Scientist: The target is the bacterial protein Bll1462, with this sequence: MIKRILPYEGLLHEVVEHGGVLYIGGIVAEDTSLDMSGQANDVLGQLSRLLKTLGSDLANVLQVTIFVTNLGEKAAFNAAWKAHFAEAHLPARAVVGVADLGSGVKLEMTAIAARPTSS

The starting binder is a nanobody: EVQLVESGGGVVQPGGSLRLSCAASGFYFNLWAMEWVRQAPGKGPEWVSSIARFGGKTLYADSVKGRFTISRDNSKNTLYLQMNSLRPEDTALYYCARGKISMGITPTISFDYSSQGTLVTVSS

Predicted structure:
């Protein structure tokens, strides 16, 4: 059964679950006035809290795609990334430069994560 | 089922303070934006304040900026509105409401569930 969680404006659901896998729509910072370091820490923290609420965590992240408006700020993003992910749990990842994400947004992140079963 | 139960209303003199609380159950409170809405006697509902699900962004109506503070404690599934420097025009029925937009907030009334409301009266 496909579960659709957290509807947004009649356009999407933030999370879709199927077969023990969580498909997570784009996450942007709650405060887009922050610099790249602030927005990156916010987005990664949101991902962690979202996953924990849904019975998962960052150790169960399989794949992440990150869209950024300025690849020159990738080092600041990577610093925040290393602060949130243990090296042993690093997922598959791409960082992609884009022209614009609107409204002061410096990055948008999508993710796919496993939801572990209890044993 | 979604339940929102508010408390903390009452009668206060101009210049006084009140703190409203809203206890939430029946949904993932910590993943939903929340708002406060008020309705003065004989008027339509007026958006007061909104807070993002993790508290990283707040928005306020111009009429309450600098006097009211929205906050939340996701560990207790509770939303708060601290109201300072209260004026007679703040007299209204105050509701907490779950935002219709789970991921963001806007400076407008945008909710799918609300509480019954608690009366705040500001008078001498």
């Amino acid at each position: 059964m496909i579960k659709r969680i957290l509807p947004y404006e009649g356009l999407l659901h933030e999370v879709v679950e199927h077969g023990g896998v969580l498909y997570i729509g784009g996450i942007v910072a709650e405060d887009t006035s922050l610099d790249m370091s602030g927005q990156a820490n916010d987005v990664l923290g949101q991902l962690s809290r979202l996953l924990k609420t849904l019975g998962s965590d960052l150790a169960n992240v399989l794949q992440v795609t990150i869209f950024v408006t300025n690849l020159g700020e990738k080092a600041a993003f990577n610093a925040a990334w290393k602060a949130h992910f243990a090296e042993a749990h690093l997922p598959a990842r791409a960082v992609v430069g884009v022209a614009d994400l609107g409204s002061g947004v410096k990055l948008e992140m999508t993710a796919i994560a496993a939801r572990p079963t209890s044993s | 089922e979604v339940q929102l139960v508010e408390s903390g209303g009452g009668v206060v003199q101009p210049g006084g303070s009140l703190r409203l609380s809203c206890a939430a159950s029946g949904f993932y409170f910590n993943l939903w934006a929340m708002e406060w809405v008020r309705q003065a006697p004989g008027k339509g509902p007026e958006w007061v304040s909104s807070i993002a699900r993790f508290g990283g962004k707040t928005l306020y109506a111009d009429s309450v900026k600098g006097r009211f503070t929205i906050s939340r404690d996701n560990s207790k599934n509770t939303l708060y509105l601290q109201m300072n420097s209260l004026r007679p025009e703040d007299t209204a029925l105050y509701y907490c409401a779950r935002g219709k937009i789970s991921m963001g907030i806007t400076p407008t009334i945008s909710f799918d569930y609300s509480s019954q409301g608690t009366l705040v009266t500001v008078s001498s």

Where does it sit?

Colleague: With each chain numbered sequentially, the site includes the target's I5 to E9, the strand residue E14, a loop carrying E30 and D31, and a helical face from Q46 to L54. Every structure and change in binding here is predicted, not measured. Each variant is compared with the incumbent, the best design so far.

Scientist: Is binding preserved, improved, or reduced following M103I?

Colleague: Greatly reduced, the prediction says. The binder's M103 rests against the target's Y8 and E14, and isoleucine does too. Next door, binder S102 gains a hydrogen bond to target E14 but leaves target L6. A branched side chain may fit less well than flexible methionine, though the contacts hardly explain so large a drop.

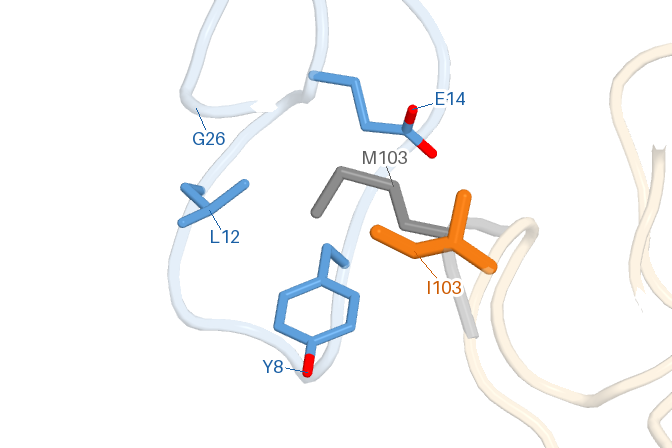
M103I beside target Y8, L12, E14 and G26, with the old side chain gray, the new one orange and target residues blue. The close-ups each come from a single predicted structure, whose polar contacts are dashed; a bond that most other predictions lack is treated as absent in the text.

Scientist: How does the F54Y variant compare with the incumbent in affinity?

Colleague: It is predicted to fall far short. The binder's F54 lies against target E30, Q46 and R49, with a backbone hydrogen bond to E30. With tyrosine, the binder cannot be placed reliably. Perhaps there is no room or partner for the added hydroxyl.

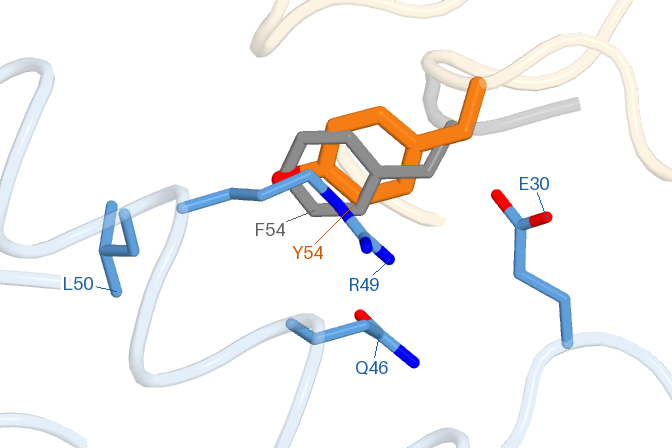
F54Y with target E30, Q46, R49 and L50.

Scientist: Does A52E undermine what the incumbent already does well?

Colleague: Yes, severely, in the prediction. The binder's small A52 touches target E30, and the glutamate variant has no dependable binding arrangement. A larger, negative side chain beside that acidic residue plausibly brings both crowding and repulsion.

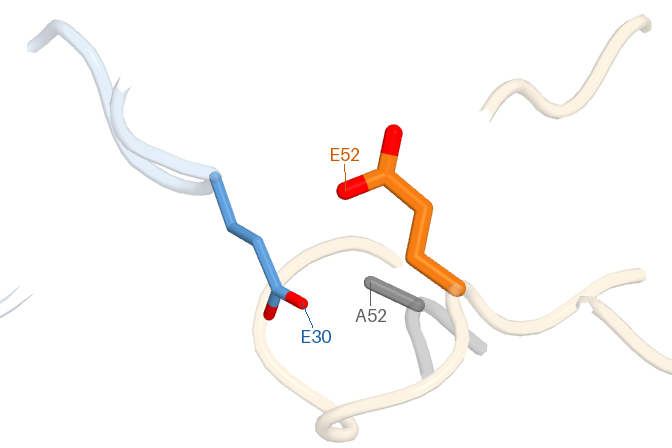
A52E beside target E30.

Scientist: Does I101N cost us anything in binding?

Colleague: No, it gains predicted binding, and this variant becomes the incumbent. The binder's I101 leans on target Y8 and E9. Asparagine keeps that packing and adds hydrogen bonds to E9, including its backbone, although binder M103 loses touch with target E14. An amide seems to suit this polar loop better than a hydrocarbon does.

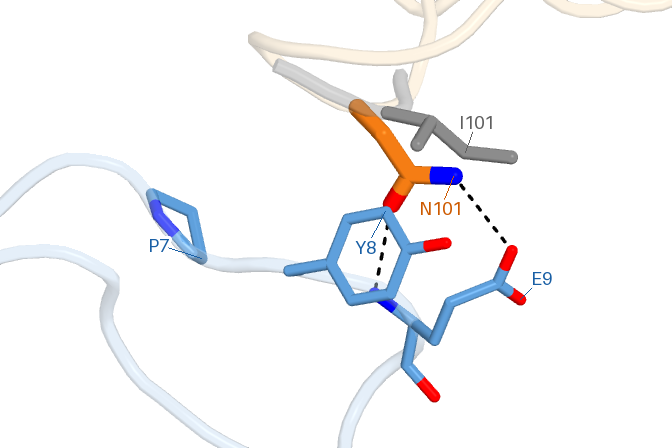
I101N with target P7, Y8 and E9.

Scientist: In which direction does S102R push binding?

Colleague: Downward, as computed. In the incumbent, binder S102 touches target L6. Arginine reaches Y8 and E14 too, forming a salt bridge with E14 and hydrogen bonds to the backbone of L6 and P7. But binder N101 loses its packing and backbone bond with target E9, and binder W32 leaves target P7. Those losses may outweigh the gains.

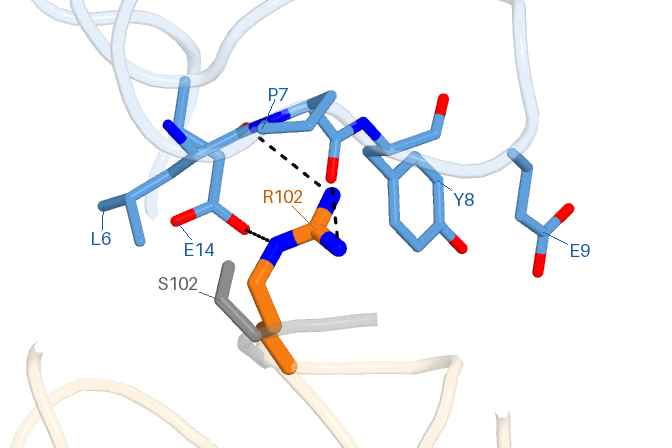
S102R with target L6, P7, Y8, E9 and E14.

Scientist: Would A52H help or hurt the interaction?

Colleague: It is expected to hurt badly. Histidine touches target E30 as alanine does, but binder F54 and G56 lose their backbone hydrogen bonds to E30, and F54 stops packing there. Binder S102 and M103 pick up contacts with target E14, apparently too little to offset a ring that may wedge the loops apart.

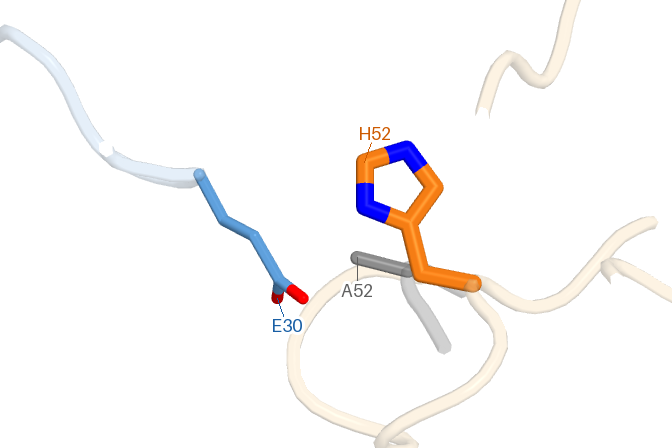
A52H beside target E30.

Scientist: Following A52R, is binding preserved, improved, or reduced?

Colleague: Predicted binding is sharply reduced. Arginine adds a salt bridge to target E30, and contacts appear elsewhere with target L54 and E14. Yet binder F54 again loses its hold on E30, and binder R53 loses its hydrogen bond to target Q46. Even a complementary charge seems unable to pay for bulk here.

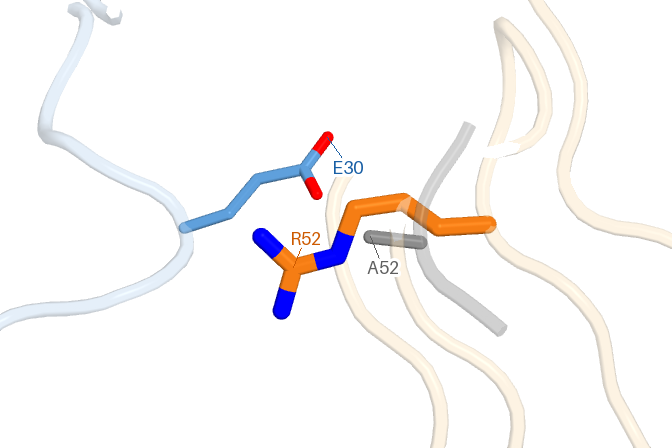
A52R beside target E30.

Scientist: I would like to know how the L31I variant compares with the incumbent.

Colleague: Its modelled affinity falls short. Leucine and isoleucine both nestle against target L6, L50 and T53, so the contacts do not explain the difference. Branching closer to the backbone might fit this largely hydrophobic patch less well.

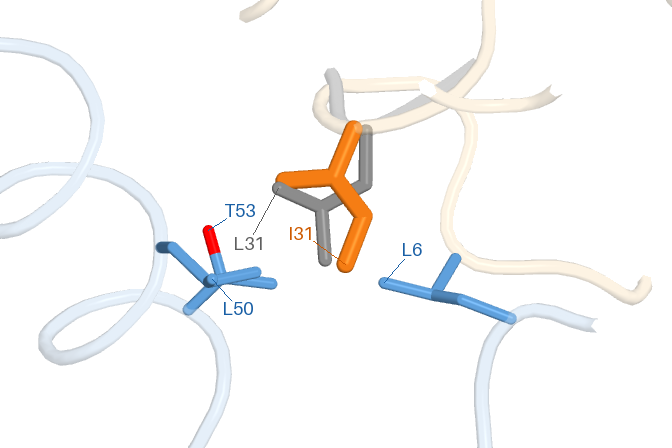
L31I with target L6, L50 and T53.

Scientist: Does G55N undermine the incumbent's hold on the target?

Colleague: Yes, it is predicted to weaken it. The incumbent's G55 only grazes target E30, whereas asparagine packs there and makes a backbone hydrogen bond. In exchange, binder A52 leaves E30, binder F54 loses its backbone bond to it, and binder R53 loses its bond to target Q46. The local gain appears to unsettle the neighbors, despite a new bond from binder S102 to target E14.

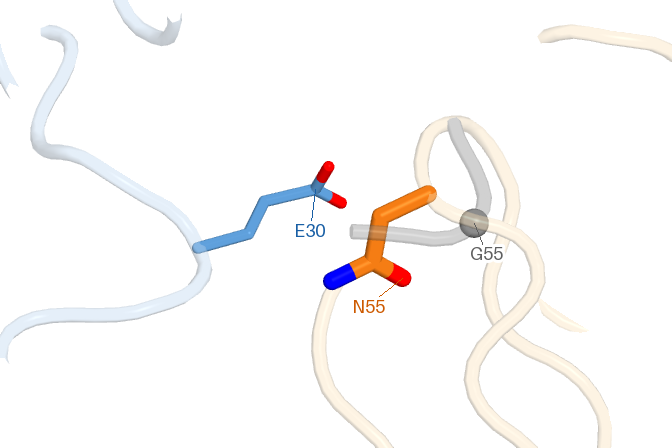
G55N beside target E30.

Scientist: Is there any cost in binding with F54N?

Colleague: Yes, a large predicted loss. Phenylalanine spans target E30, Q46 and R49, while asparagine leaves the binder's placement uncertain. A small amide probably cannot replace the ring's broad packing surface. Taken with tyrosine, this suggests a need for a nonpolar side chain of just this shape.

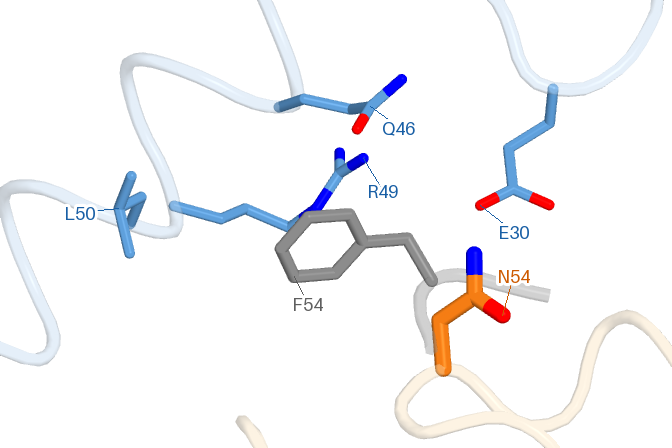
F54N with target E30, Q46, R49 and L50.

Scientist: Which way does S102I move binding?

Colleague: Predicted binding stays about where it is, and the incumbent keeps serine. Isoleucine trades serine's contact with target L6 for packing against Y8 and E14, while binder N101 loses its packing and backbone bond with target E9. The changes may roughly cancel.

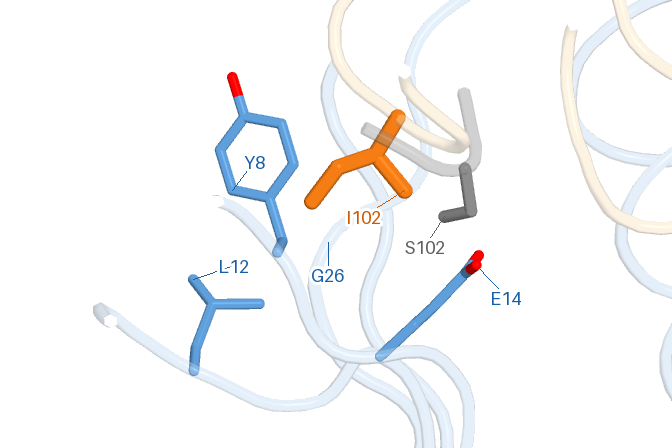
S102I with target Y8, L12, E14 and G26, the old binder superimposed on the new pose.

Scientist: Would R53L help or hurt?

Colleague: Hurt, and heavily, by the prediction. The binder's R53 forms a salt bridge with target E14 and a hydrogen bond to target Q46. Leucine's side chain can make neither, which may be why no convincing complex emerges.

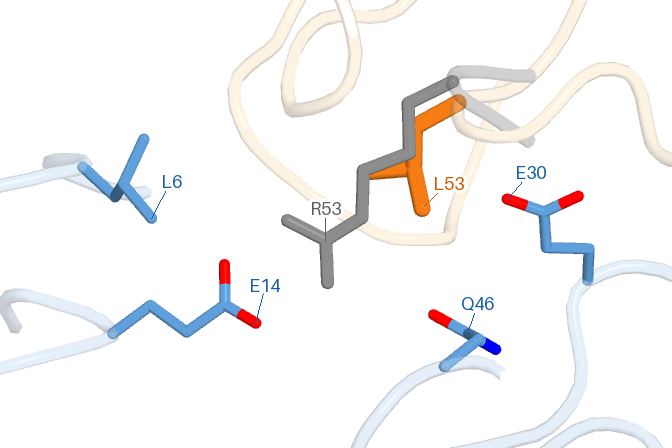
R53L with target L6, E14, E30 and Q46, the variant superimposed on the earlier design's pose.

Scientist: Does Y28W preserve, improve, or reduce binding?

Colleague: It improves predicted binding, and joins I101N in the incumbent. The binder's Y28 covers target T53 and L54, and the larger tryptophan also reaches I5. Binder S102 and M103 gain contacts with target E14, while the links from binder W32, R53 and S102 to target P7, Q46 and L6, respectively, disappear. Wider hydrophobic coverage is a plausible source of the gain.

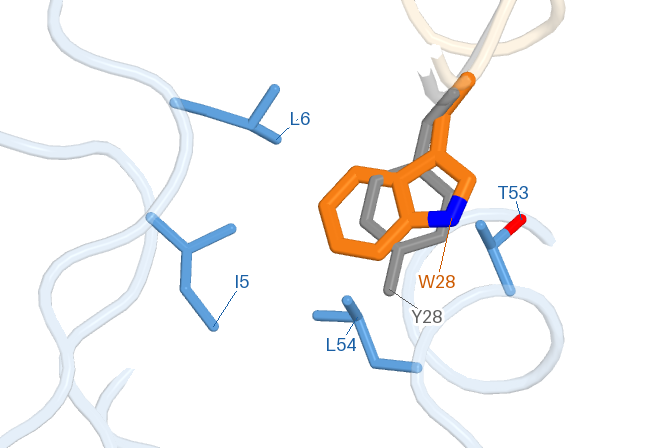
Y28W with target I5, L6, T53 and L54.

Scientist: How does the affinity of the R53Y variant compare with this incumbent's?

Colleague: It falls far below it in the prediction. The binder's R53 still pairs with target E14, and with tyrosine there is no trustworthy placement. Tyrosine can hydrogen bond but lacks the positive charge, which is probably what matters.

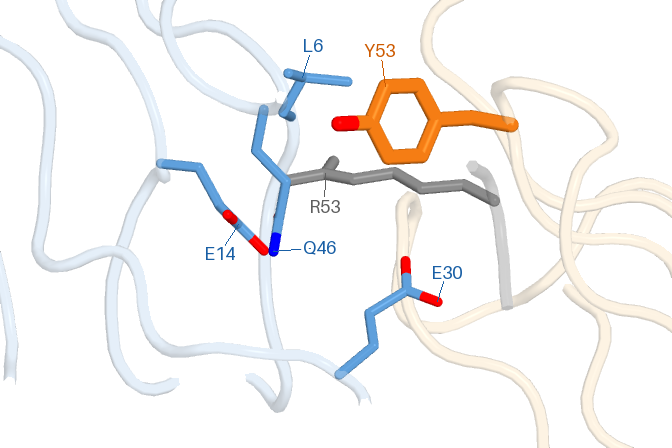
R53Y with target L6, E14, E30 and Q46.

Scientist: Does L31Y undermine what the incumbent does well?

Colleague: Yes, computed binding suffers greatly. Tyrosine keeps leucine's contacts with target L6, L50 and T53, adding hydrogen bonds to T53 and the backbone of R49. However, binder N30 loses its bond to target T53, and binder W32 comes off target L6. The ring may be too bulky for the space leucine fills.

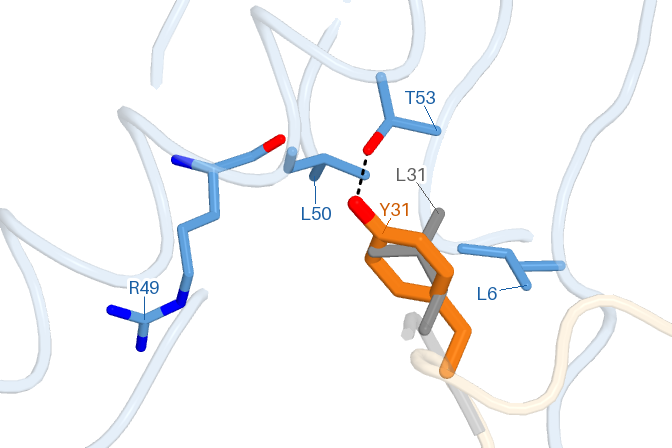
L31Y with target L6, R49, L50 and T53.

Scientist: Does R53H cost us any binding?

Colleague: Yes, a great deal is predicted to be lost. Where arginine bridges to target E14, histidine leaves the complex too uncertain to describe. It is shorter and mostly uncharged at neutral pH, so it likely lacks both the reach and the charge.

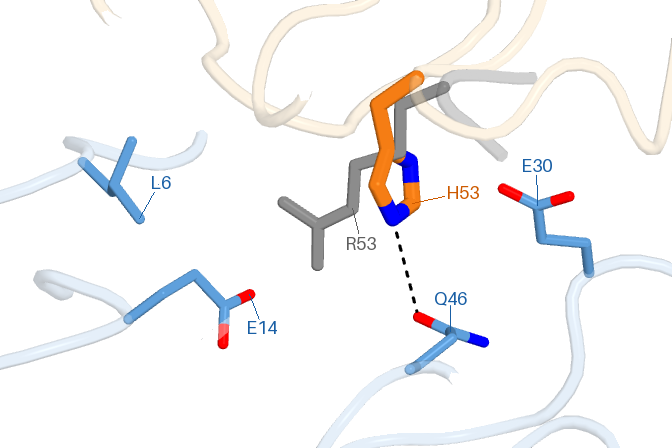
R53H with target L6, E14, E30 and Q46.

Scientist: In which direction does A52S push binding?

Colleague: Downward, in the prediction. Serine retains alanine's contact with target E30 and adds a hydrogen bond. Binder W32 and S102 regain target P7 and L6, respectively, but binder K57 loses target D31. The contacts give no clear reason for the decline, though even a hydroxyl may be too much in a tight spot.

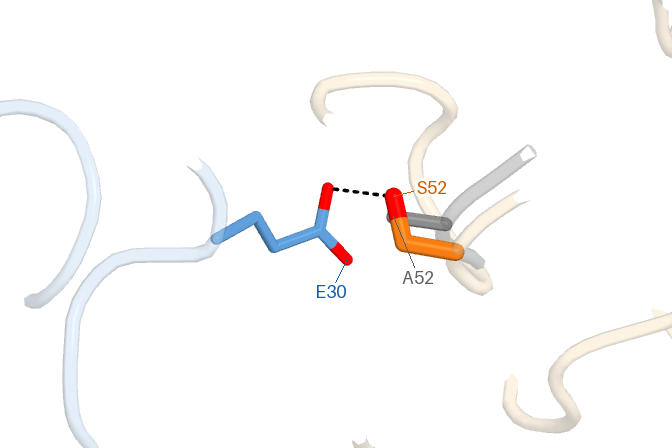
A52S beside target E30.

Scientist: Would N30E on the binder help or hurt the interaction?

Colleague: Neither, really: modelled binding is about the same, so asparagine stays. Both residues hydrogen bond to target T53, and glutamate also packs against it. Keeping that bond may be enough.

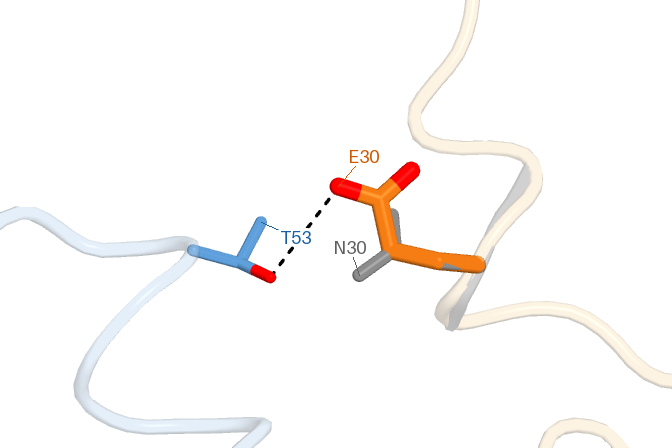
Binder edit N30E beside target T53.

Scientist: Which design comes out best overall?

Colleague: The one carrying Y28W and I101N. It is predicted to bind better than the starting design, with moderate confidence in its interface.

Its sequence is: EVQLVESGGGVVQPGGSLRLSCAASGFWFNLWAMEWVRQAPGKGPEWVSSIARFGGKTLYADSVKGRFTISRDNSKNTLYLQMNSLRPEDTALYYCARGKNSMGITPTISFDYSSQGTLVTVSS

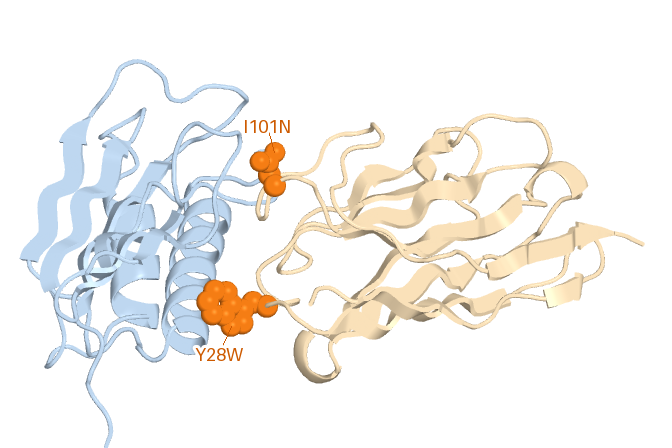
The whole final complex, target pale blue and binder pale orange, with the side chains changed by Y28W and I101N as orange spheres.

Scientist: What does this target want from a binder?

Colleague: The predictions favor a core of binder R53, offering a long, positive side chain to target E14, and binder F54, laying a nonpolar ring against target E30, Q46 and R49. Around them they favor small residues, alanine at 52 and glycine at 55, probably so that the binder's backbone can approach target E30.

Against the target's I5, L6, L50, T53 and L54, they favor hydrophobic side chains of the proper shape: a broad tryptophan at binder position 28 and leucine at 31. Near target Y8 and E9, they favor hydrogen-bonding asparagine at binder position 101 and flexible methionine at 103. There is some latitude at binder positions 30 and 102, which tolerate glutamate and isoleucine, respectively.

They argue against replacing the binder's R53 or F54, enlarging A52, or placing isoleucine at 31 or 103. They also argue against adding a hydrogen bond or salt bridge at the expense of the neighbors' hold on the target, as happens with A52R, G55N, S102R and L31Y.